# Nanobody mutations against a Bacillus thermotolerans MEDS domain-containing protein

Target sequence: MKQRMIESIEGLQRTEGGHILYYFRDIERYADNVVAFILSNVKLEHHILIIENDKITPLIRNKLKPLIIEEQWNYVHFINNFDFYFTYGDFHEAAILSYFMKIAQPYLDNGTSLRAWSHVEWGHLDTTACLIERVEKMADEQTSALGLTLVCAYEVDRLPDTMKDTLVKHHQFIMTDEKIISTDQ

Starting nanobody (both chains numbered sequentially): QVQLVESGGGLVQAGGSLRLSCAASGRTSGIRNPAWFRQAPGKEREFVAAVNRRGSTKYADSVKGRFTISRDNAKNTVFLQMNSLKPEDTAVYYCAAVVRLSPGPDGNQKVYWGQGTQVTVSS

Predicted starting complex, target first:
């Protein structure tokens, strides 16, 4: 299971980057997949940015601690997802993208690889649904143009079914609990 | 290792057209996702258009239907045809390209940027 996901991630590394959608329900399975993503990239000396809430971050850190050595922690960077998505007070696509690009730009310019995993959370869905789609479209444009790898993870029980189909169209890949598949299959 | 040079910018009246070119030199065989970005004074650099190796294109909503990205692989050149130009299109336009630094799954990638070319659209 964990090895199969690692092999999927390694296969993706041979591509031109990727914008990956992950709908999750089980927090333990979710955390295992974040750990698999981190491990696969740390082995390749890729920097990993994890945008996650304060409840799940300790779970990920605890699962990761026995699996990596001290020097490898230099490649793993955690940011609180509320701070990220509301840095300038509102859930706003231009501000979110600007902040992400300020973090990513030094890596892109230096030839040092950066991979990102973001747990997307929002306030009231009926006031932010259009904004979420715009953020994802802009993220898809940036990942395509700049060769970035980005996982956008959503807790599936918080999404209406109509939005699930909408988000798929802005991603190149779907991650399940077990593997990554292309959306154009 | 890769240099990108933009050309074709200039002054044009609203409703007019321009064609930007981005010529790549150096180790060009590793170039993957050429793209155009732009930056207006006092604003963040923003995505305009990209084309992948399969020829699939993406466009920002603000330019879709008016701008066309294309590439000539034989000349290592990417183009941006800009039609129905508006004063809001005024910006420095930058060519960007992703270059894989080494083959295989452990290879890193680097983004190269051109120097930019000014496009000014007068009303």
């Amino acid at each position: 299971m964990k090895q199969r996901m690692i092999e999927s991630i390694e296969g993706l590394q041979r591509t031109e980057g990727g914008h990956i959608l992950y709908y999750f329900r089980d927090i333990e399975r979710y955390a295992d997949n974040v750990v698999a993503f981190i491990l696969s990239n740390v082995k390749l000396e890729h920097h990993i940015l994890i945008i996650e809430n304060d409840k799940i971050t300790p779970l990920i850190r605890n699962k990761l601690k026995p699996l990596i050595i001290e020097e490898q922690w230099n490649y793993v960077h955690f940011i609180n997802n509320f701070d990220f998505y509301f840095t300038y007070g509102d859930f706003h696509e231009a501000a979110i993208l600007s902040y992400f690009m300020k973090i990513a730009q030094p890596y892109l310019d230096n030839g040092t690889s950066l991979r990102a995993w973001s747990h997307v959370e929002w306030g009231h869905l009926d006031t932010t649904a259009c904004l979420i789609e715009r953020v994802e479209k802009m993220a898809d444009e940036q990942t395509s143009a700049l060769g970035l790898t980005l996982v956008c993870a959503y807790e599936v029980d918080r999404l209406p079914d109509t939005m699930k189909d909408t988000l798929v169209k802005h991603h190149q890949f779907i991650m399940t609990d077990e593997k990554i598949i292309s959306t154009d299959q | 290792q890769v240099q990108l040079v933009e050309s074709g910018g200039g002054l044009v009246q609203a409703g007019g057209s321009l064609r930007l070119s981005c010529a790549a030199s150096g180790r060009t065989s590793g170039i993957r996702n050429p793209a155009w970005f732009r930056q207006a004074p006092g604003k963040e650099r923003e995505f305009v258009a990209a084309v992948n190796r399969r020829g699939s294109t993406k466009y920002a909503d603000s330019v879709k239907g008016r701008f066309t990205i294309s590439r000539d692989n034989a000349k290592n050149t990417v183009f941006l045809q800009m039609n129905s130009l508006k004063p809001e299109d005024t910006a420095v336009y930058y060519c960007a390209a992703v270059v894989r630094l080494s083959p295989g799954p452990d290879g890193n990638q680097k983004v190269y940027w051109g120097q930019g070319t000014q496009v000014t659209v007068s009303s």

All structures and binding outcomes here come from computation, not experiment.

## The Glu16 patch and the CDR3 tip

The first mutant changes Asn33 to Ala in CDR1 and Arg53 to Ile in CDR2. Asn33 hydrogen-bonds to the backbone of target Ser144, and Arg53 forms a salt bridge with target Glu16. I'd call this pair a heavy loser for predicted binding. The model finds no reliable placement for the mutant. Neither new side chain can make polar bonds, which may matter in this background.

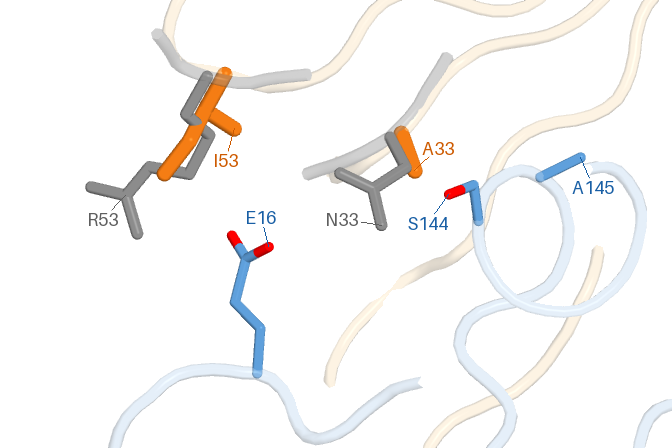
Asn33 to Ala and Arg53 to Ile near target Glu16, Ser144 and Ala145, with old side chains gray, new ones orange and target residues blue. Only one of the repeated predictions is pictured each time, with dashes for its possible hydrogen bonds; the text counts only contacts that most of the models share.

Again from the starting design, Pro103 goes to Asp and Gly104 to Arg, at CDR3 positions without lasting target contact. The prediction reads: probably a better binder. Arg104 only grazes target Leu44, and Asp103 holds no contact. Nearby, Asp106 and Asn108 gain hydrogen bonds to target His46 and Ser113, while Arg100 loses one to target Thr15. Replacing proline and glycine may reshape the loop to its neighbors' benefit. This mutant becomes the current lead.

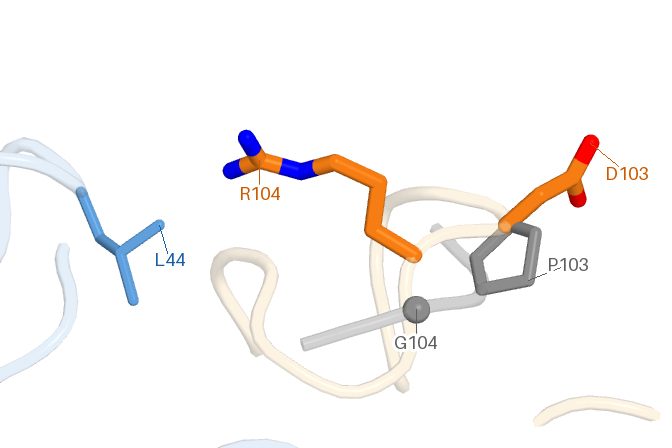
Pro103 to Asp and Gly104 to Arg beside target Leu44.

## CDR3 and the helix contacts

Next come Tyr59 to Asp, Leu101 to Ala and Gln109 to Asp. Tyr59 brushes target Lys137 and Glu141, Leu101 rests on target Gly111, and Gln109 hydrogen-bonds to the backbone of target Gly147. With these introduced, the predicted complex is much weaker, and its geometry is uncertain. Aspartate lacks glutamine's reach and hydrogen-bond donor, and alanine covers less surface than leucine; either could contribute.

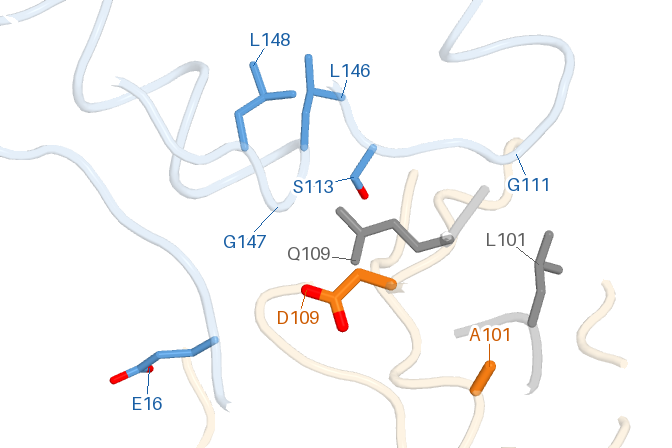
Gln109 to Asp and Leu101 to Ala around target Gly111, Ser113 and Gly147.

Another mutant combines Lys58 to Phe, Asp106 to Asn and Lys110 to Val. Lys58 pairs with target Asp140. Asp106 lies against target Gln13 and Leu44 and bonds to His46 through backbone, while Lys110 lies across target Asp109 and Gly111. The variant shows far poorer predicted binding and no dependable docking. Removing both lysines from beside target acids plausibly costs electrostatic attraction.

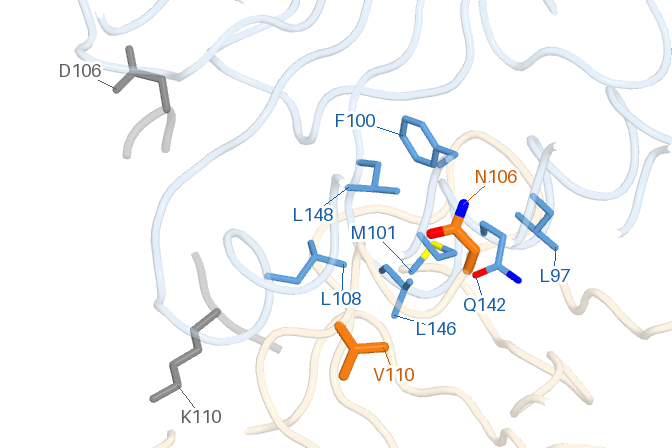
Asp106 to Asn and Lys110 to Val, overlaid on the lead's pose, with target Leu108, Gln142 and Leu146.

Now Ala35 goes to Glu, Asp106 to Gln and Asn108 to His. Ala35 sits against target Ala145, Asp106 against target Leu44, and Asn108 hydrogen-bonds to target Ser113. I'd expect this trio to lose badly on binding. No trustworthy complex emerges. One suspect is the large, charged glutamate entering a close alanine-to-alanine contact.

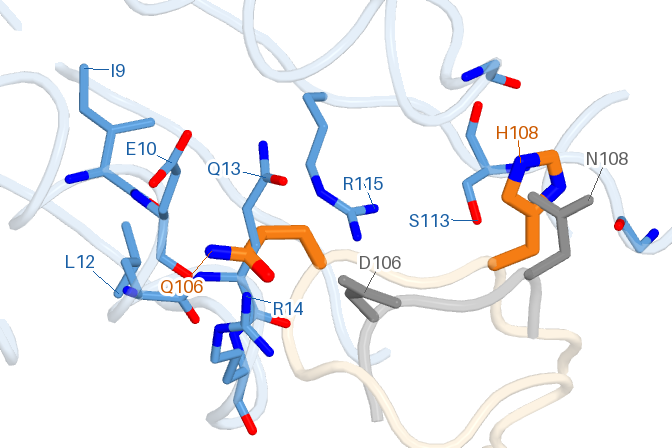
Asp106 to Gln and Asn108 to His, overlaid on the lead's pose, near target Gln13, Arg14 and Ser113.

## Around Glu16 and Gly147

Asn33 to Ala and Arg53 to Ile return, this time on the current lead, where the old residues still bond to target Ser144 and Glu16. The prediction reads: probably a neutral change, so the lead stays. Ala33 skims the target, Ile53 leans on target Glu16, and Arg32 also loses its salt bridge to that glutamate. The same pair fared much worse earlier, suggesting that the altered CDR3 makes these polar bonds dispensable.

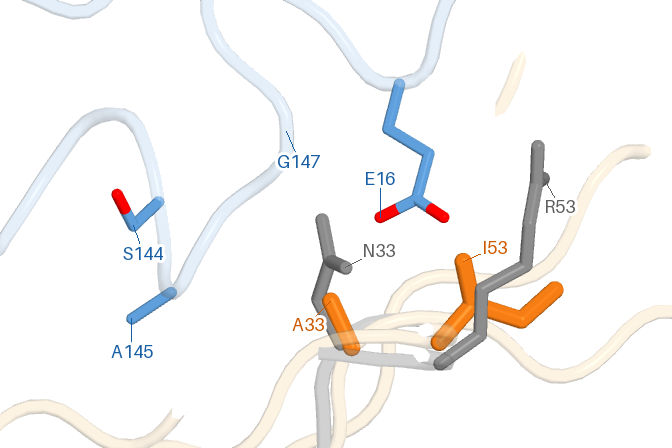
Asn33 to Ala and Arg53 to Ile with target Glu16, Ser144, Ala145 and Gly147.

In CDR3, Val98 to Pro accompanies Lys110 to Ile. Val98 contacts target Leu146, and Lys110 contacts target Asp109 and Gly111. Once both are introduced, the modelled complex is far weaker and cannot be placed with confidence. Proline may distort the base of the loop, while isoleucine offers no charge to the target's aspartate.

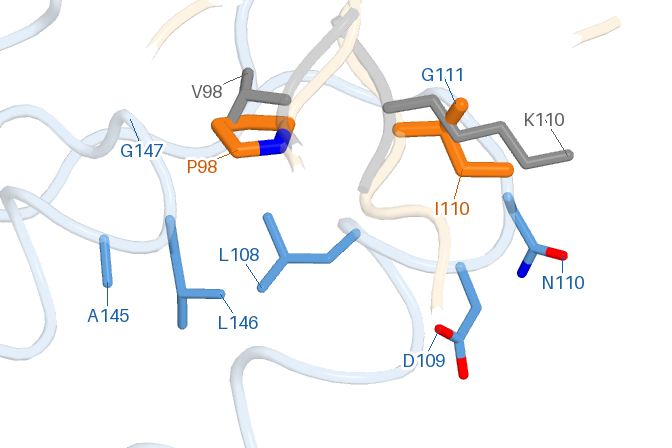
Lys110 to Ile and Val98 to Pro near target Asp109, Gly111 and Leu146.

The next mutant carries Arg32 to His, Arg53 to Tyr and Asp106 to Ile. Both arginines form salt bridges with target Glu16, and Asp106 lies by target Gln13, Leu44 and His46. It shows much poorer computed binding, with no settled orientation. Since losing both bridges was just tolerated, the new rings or the branched residue at 106 seem likelier causes.

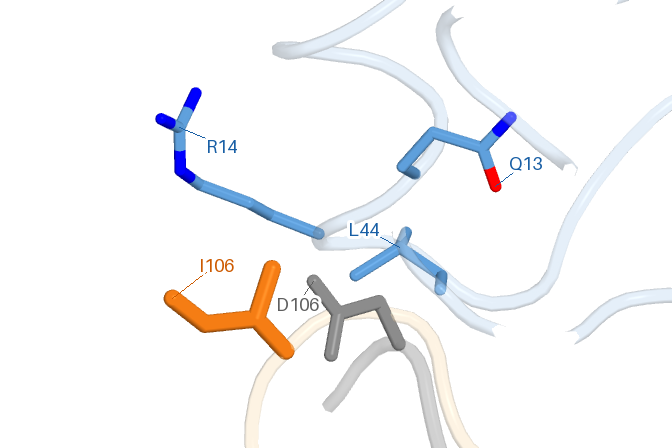
Asp106 to Ile beside target Gln13, Arg14 and Leu44.

Then come Asn33 to His, Arg53 to Lys and Gln109 to His, replacing residues that bond to target Ser144, Glu16 and Gly147, respectively. I'd call this set a loser for predicted binding. Lys53 keeps the salt bridge, but both histidines make only glancing contact. The bond from position 33 has already proved expendable in this lead, so the lost bond at 109 may matter more.

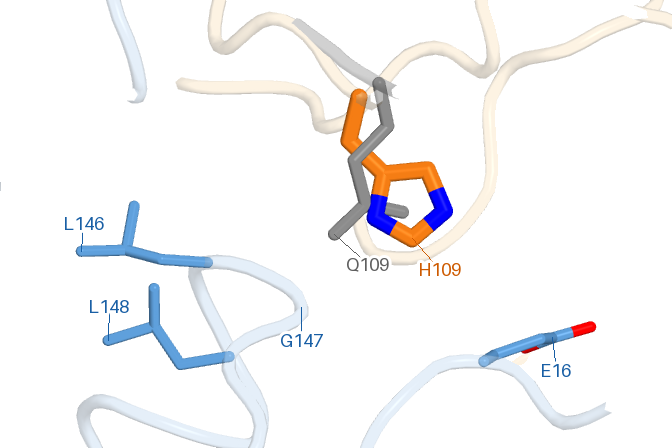
Gln109 to His near target Leu146, Gly147 and Leu148.

## The Asp140 helix and the Ser113 loop

Asn33 to Ser, Lys58 to Arg and Val98 to Leu alter residues that meet target Ser144, Asp140 and Leu146, respectively. The prediction reads: probably a much worse binder. The model gives no credible arrangement. Although the mutations look conservative, a longer side chain at 98 might crowd target Leu146.

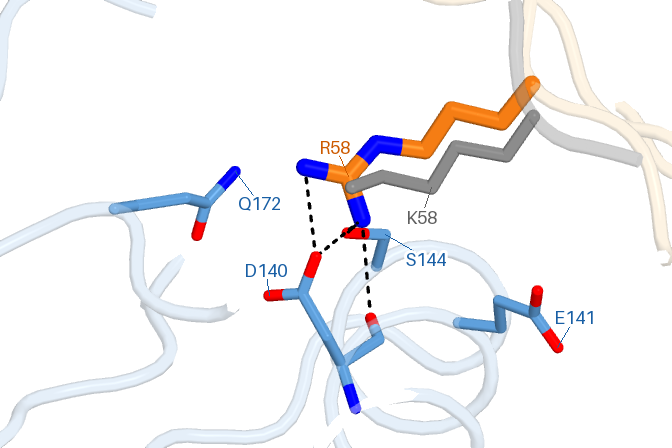
Lys58 to Arg among target Asp140, Glu141 and Ser144.

Lys58 to Arg appears again, with Asn33 to Leu and Tyr59 to Ser. The old residues touch target Asp140, Ser144 and, lightly, Lys137 and Glu141. With these changes, predicted binding is about the same, and the lead is kept. Arg58 preserves the bridge to target Asp140, Leu33 and Ser59 make faint contacts, and Ala35 slips off target Ala145. Arginine therefore seems acceptable at 58 and unlikely to explain the previous result alone.

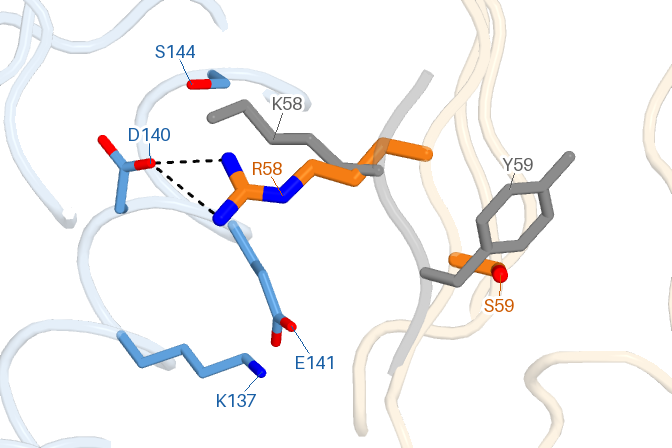
Lys58 to Arg and Tyr59 to Ser by target Lys137, Asp140, Glu141 and Ser144.

Back in CDR3, Arg104 goes to Gly, Asn108 to Gly and Gln109 to Val. Arg104 grazes target Leu44, while the other two hydrogen-bond to target Ser113 and Gly147. This variant shows far poorer predicted binding and an unresolved pose. Two amide side chains disappear, and the added glycines may leave the loop too floppy.

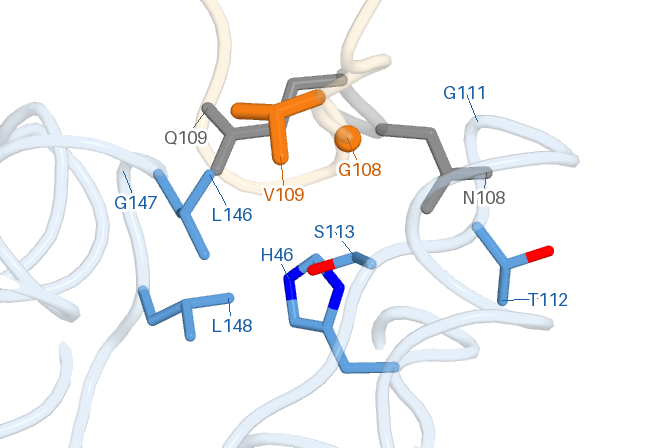
Gln109 to Val and Asn108 to Gly near target His46, Ser113 and Gly147.

## The Thr15–Glu16 loop and the CDR3 flank

Arg32 to Gly now joins Asn33 to Ala and Arg53 to Ile. In the current lead, both arginines pair with target Glu16, and Asn33 bonds to target Ser144. I'd call this combination a winner for predicted binding, and it becomes the current lead.

Gly32 brushes target Thr15, Ala33 holds no contact, and Ile53 makes a backbone hydrogen bond with target Glu16. Val98 and Arg100 settle against target Thr15, and Trp113 bonds to target Asp109, though Ala50, Pro105 and Asn108 lose contacts. Because the other two mutations were neutral together, Gly32 makes the difference in this background. Removing its bulky predecessor may let the target loop approach CDR3.

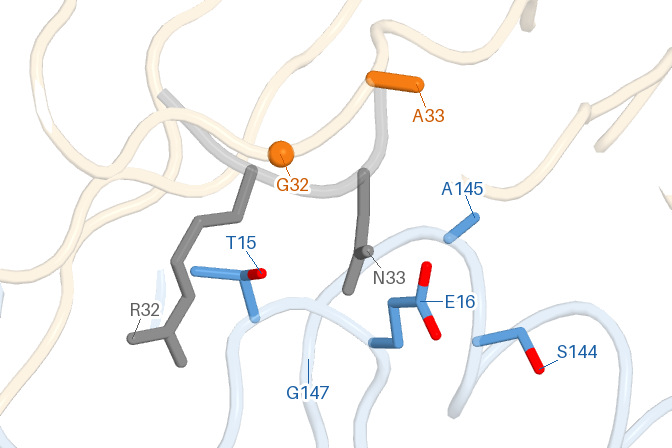
Asn33 to Ala and Arg32 to Gly with target Thr15, Glu16 and Ser144.

On this lead, Lys58 goes to Gly, Tyr59 to Gln and Gly107 to Arg. Lys58 bonds to target Asp140 and Ser144, Tyr59 has a backbone hydrogen bond with target Lys137, and Gly107 has no regular partner. The prediction reads: probably a far worse binder. Its position on the target is unclear. Glycine cannot keep the salt bridge, and arginine at 107 may strain the loop.

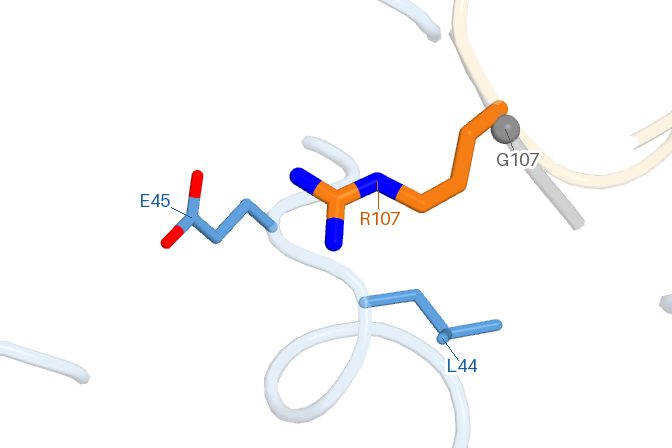
Gly107 to Arg near target Leu44 and Glu45.

Lys110 to Thr is paired with Val111 to Phe. Lys110 lies along target Asp109 and Gly111. Val111 nestles against target Leu108 and Leu146, with a backbone-to-backbone hydrogen bond to the former. When these are introduced, the computed complex is much weaker and lacks a reliable fit. Phenylalanine may overfill the valine's space, and the charge at 110 is gone again.

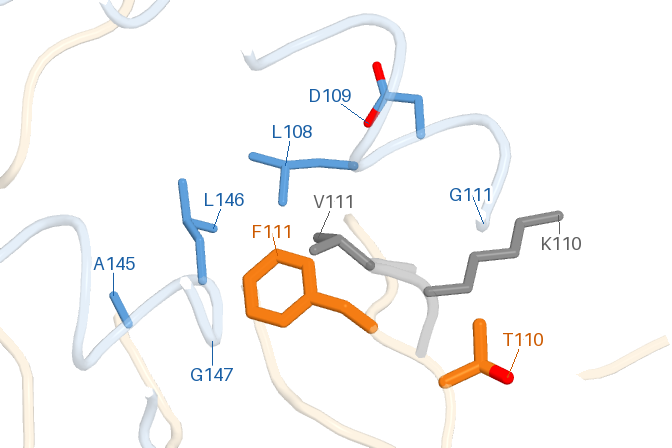
Val111 to Phe and Lys110 to Thr, overlaid on the lead's pose, by target Leu108, Asp109 and Leu146.

Ile53 to Arg comes with Arg104 to Tyr. Ile53 has its backbone bond with target Glu16, and Arg104 lightly touches target Leu44. The variant shows much poorer predicted binding. Arg53 regains the salt bridge, Tyr104 has no stable contact, and Asn108 bonds to target His46. However, Glu44, Val98 and Val111 lose interactions with target Ser98, Thr15 and Leu108, respectively. The binder seems to shift, although either mutation could be responsible.

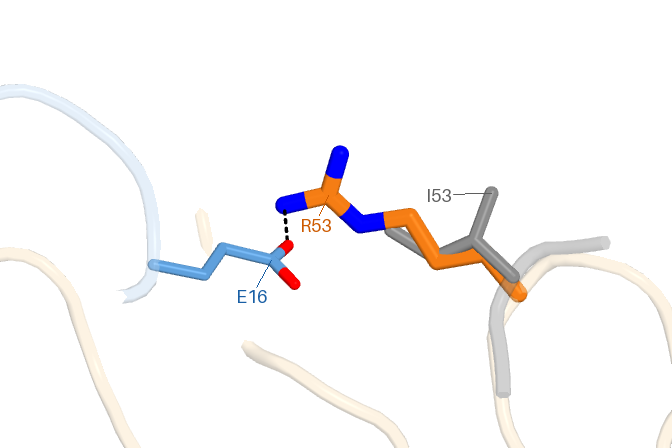
Ile53 to Arg beside target Glu16.

## The whole interface

The best design overall carries Arg32 to Gly, Asn33 to Ala, Arg53 to Ile, Pro103 to Asp and Gly104 to Arg. It is predicted to bind far better than the start, with a confidently modelled interface.

Final sequence: QVQLVESGGGLVQAGGSLRLSCAASGRTSGIGAPAWFRQAPGKEREFVAAVNIRGSTKYADSVKGRFTISRDNAKNTVFLQMNSLKPEDTAVYYCAAVVRLSDRPDGNQKVYWGQGTQVTVSS

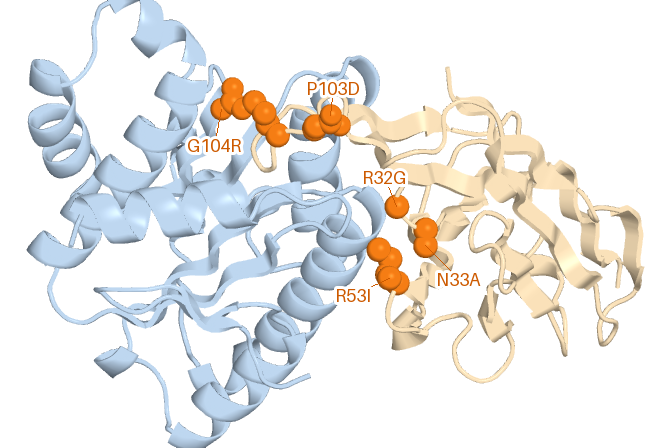
The final complex, with the target pale blue, the binder pale orange and side chains that differ from the start as orange spheres.

The predictions favor a nonpolar core over target Leu108, Ala145 and Leu146. Compact Ala35, Val98 and Val111 supply it alongside aromatic Phe37, Phe47 and Trp113, although those aromatics were never varied. Matched charges surround it: lysine or arginine at 58 for target Asp140, and the unvaried Glu44 and Asp61 for target Lys102 and Lys137.

In CDR3, they favor keeping Asp103 and Arg104 together, along with Asp106, Gln109 and Lys110. Every mutant replacing one of those last three fared worse, though always with other mutations present. Near target Thr15 and Glu16, they favor Gly32 with Ala33 and Ile53 over the original salt bridges, given the altered CDR3. The changes to avoid, on this evidence, are added bulk or charge at the compact core positions, loss of the positive charges at 58 and 110, and loss of the amide at 109.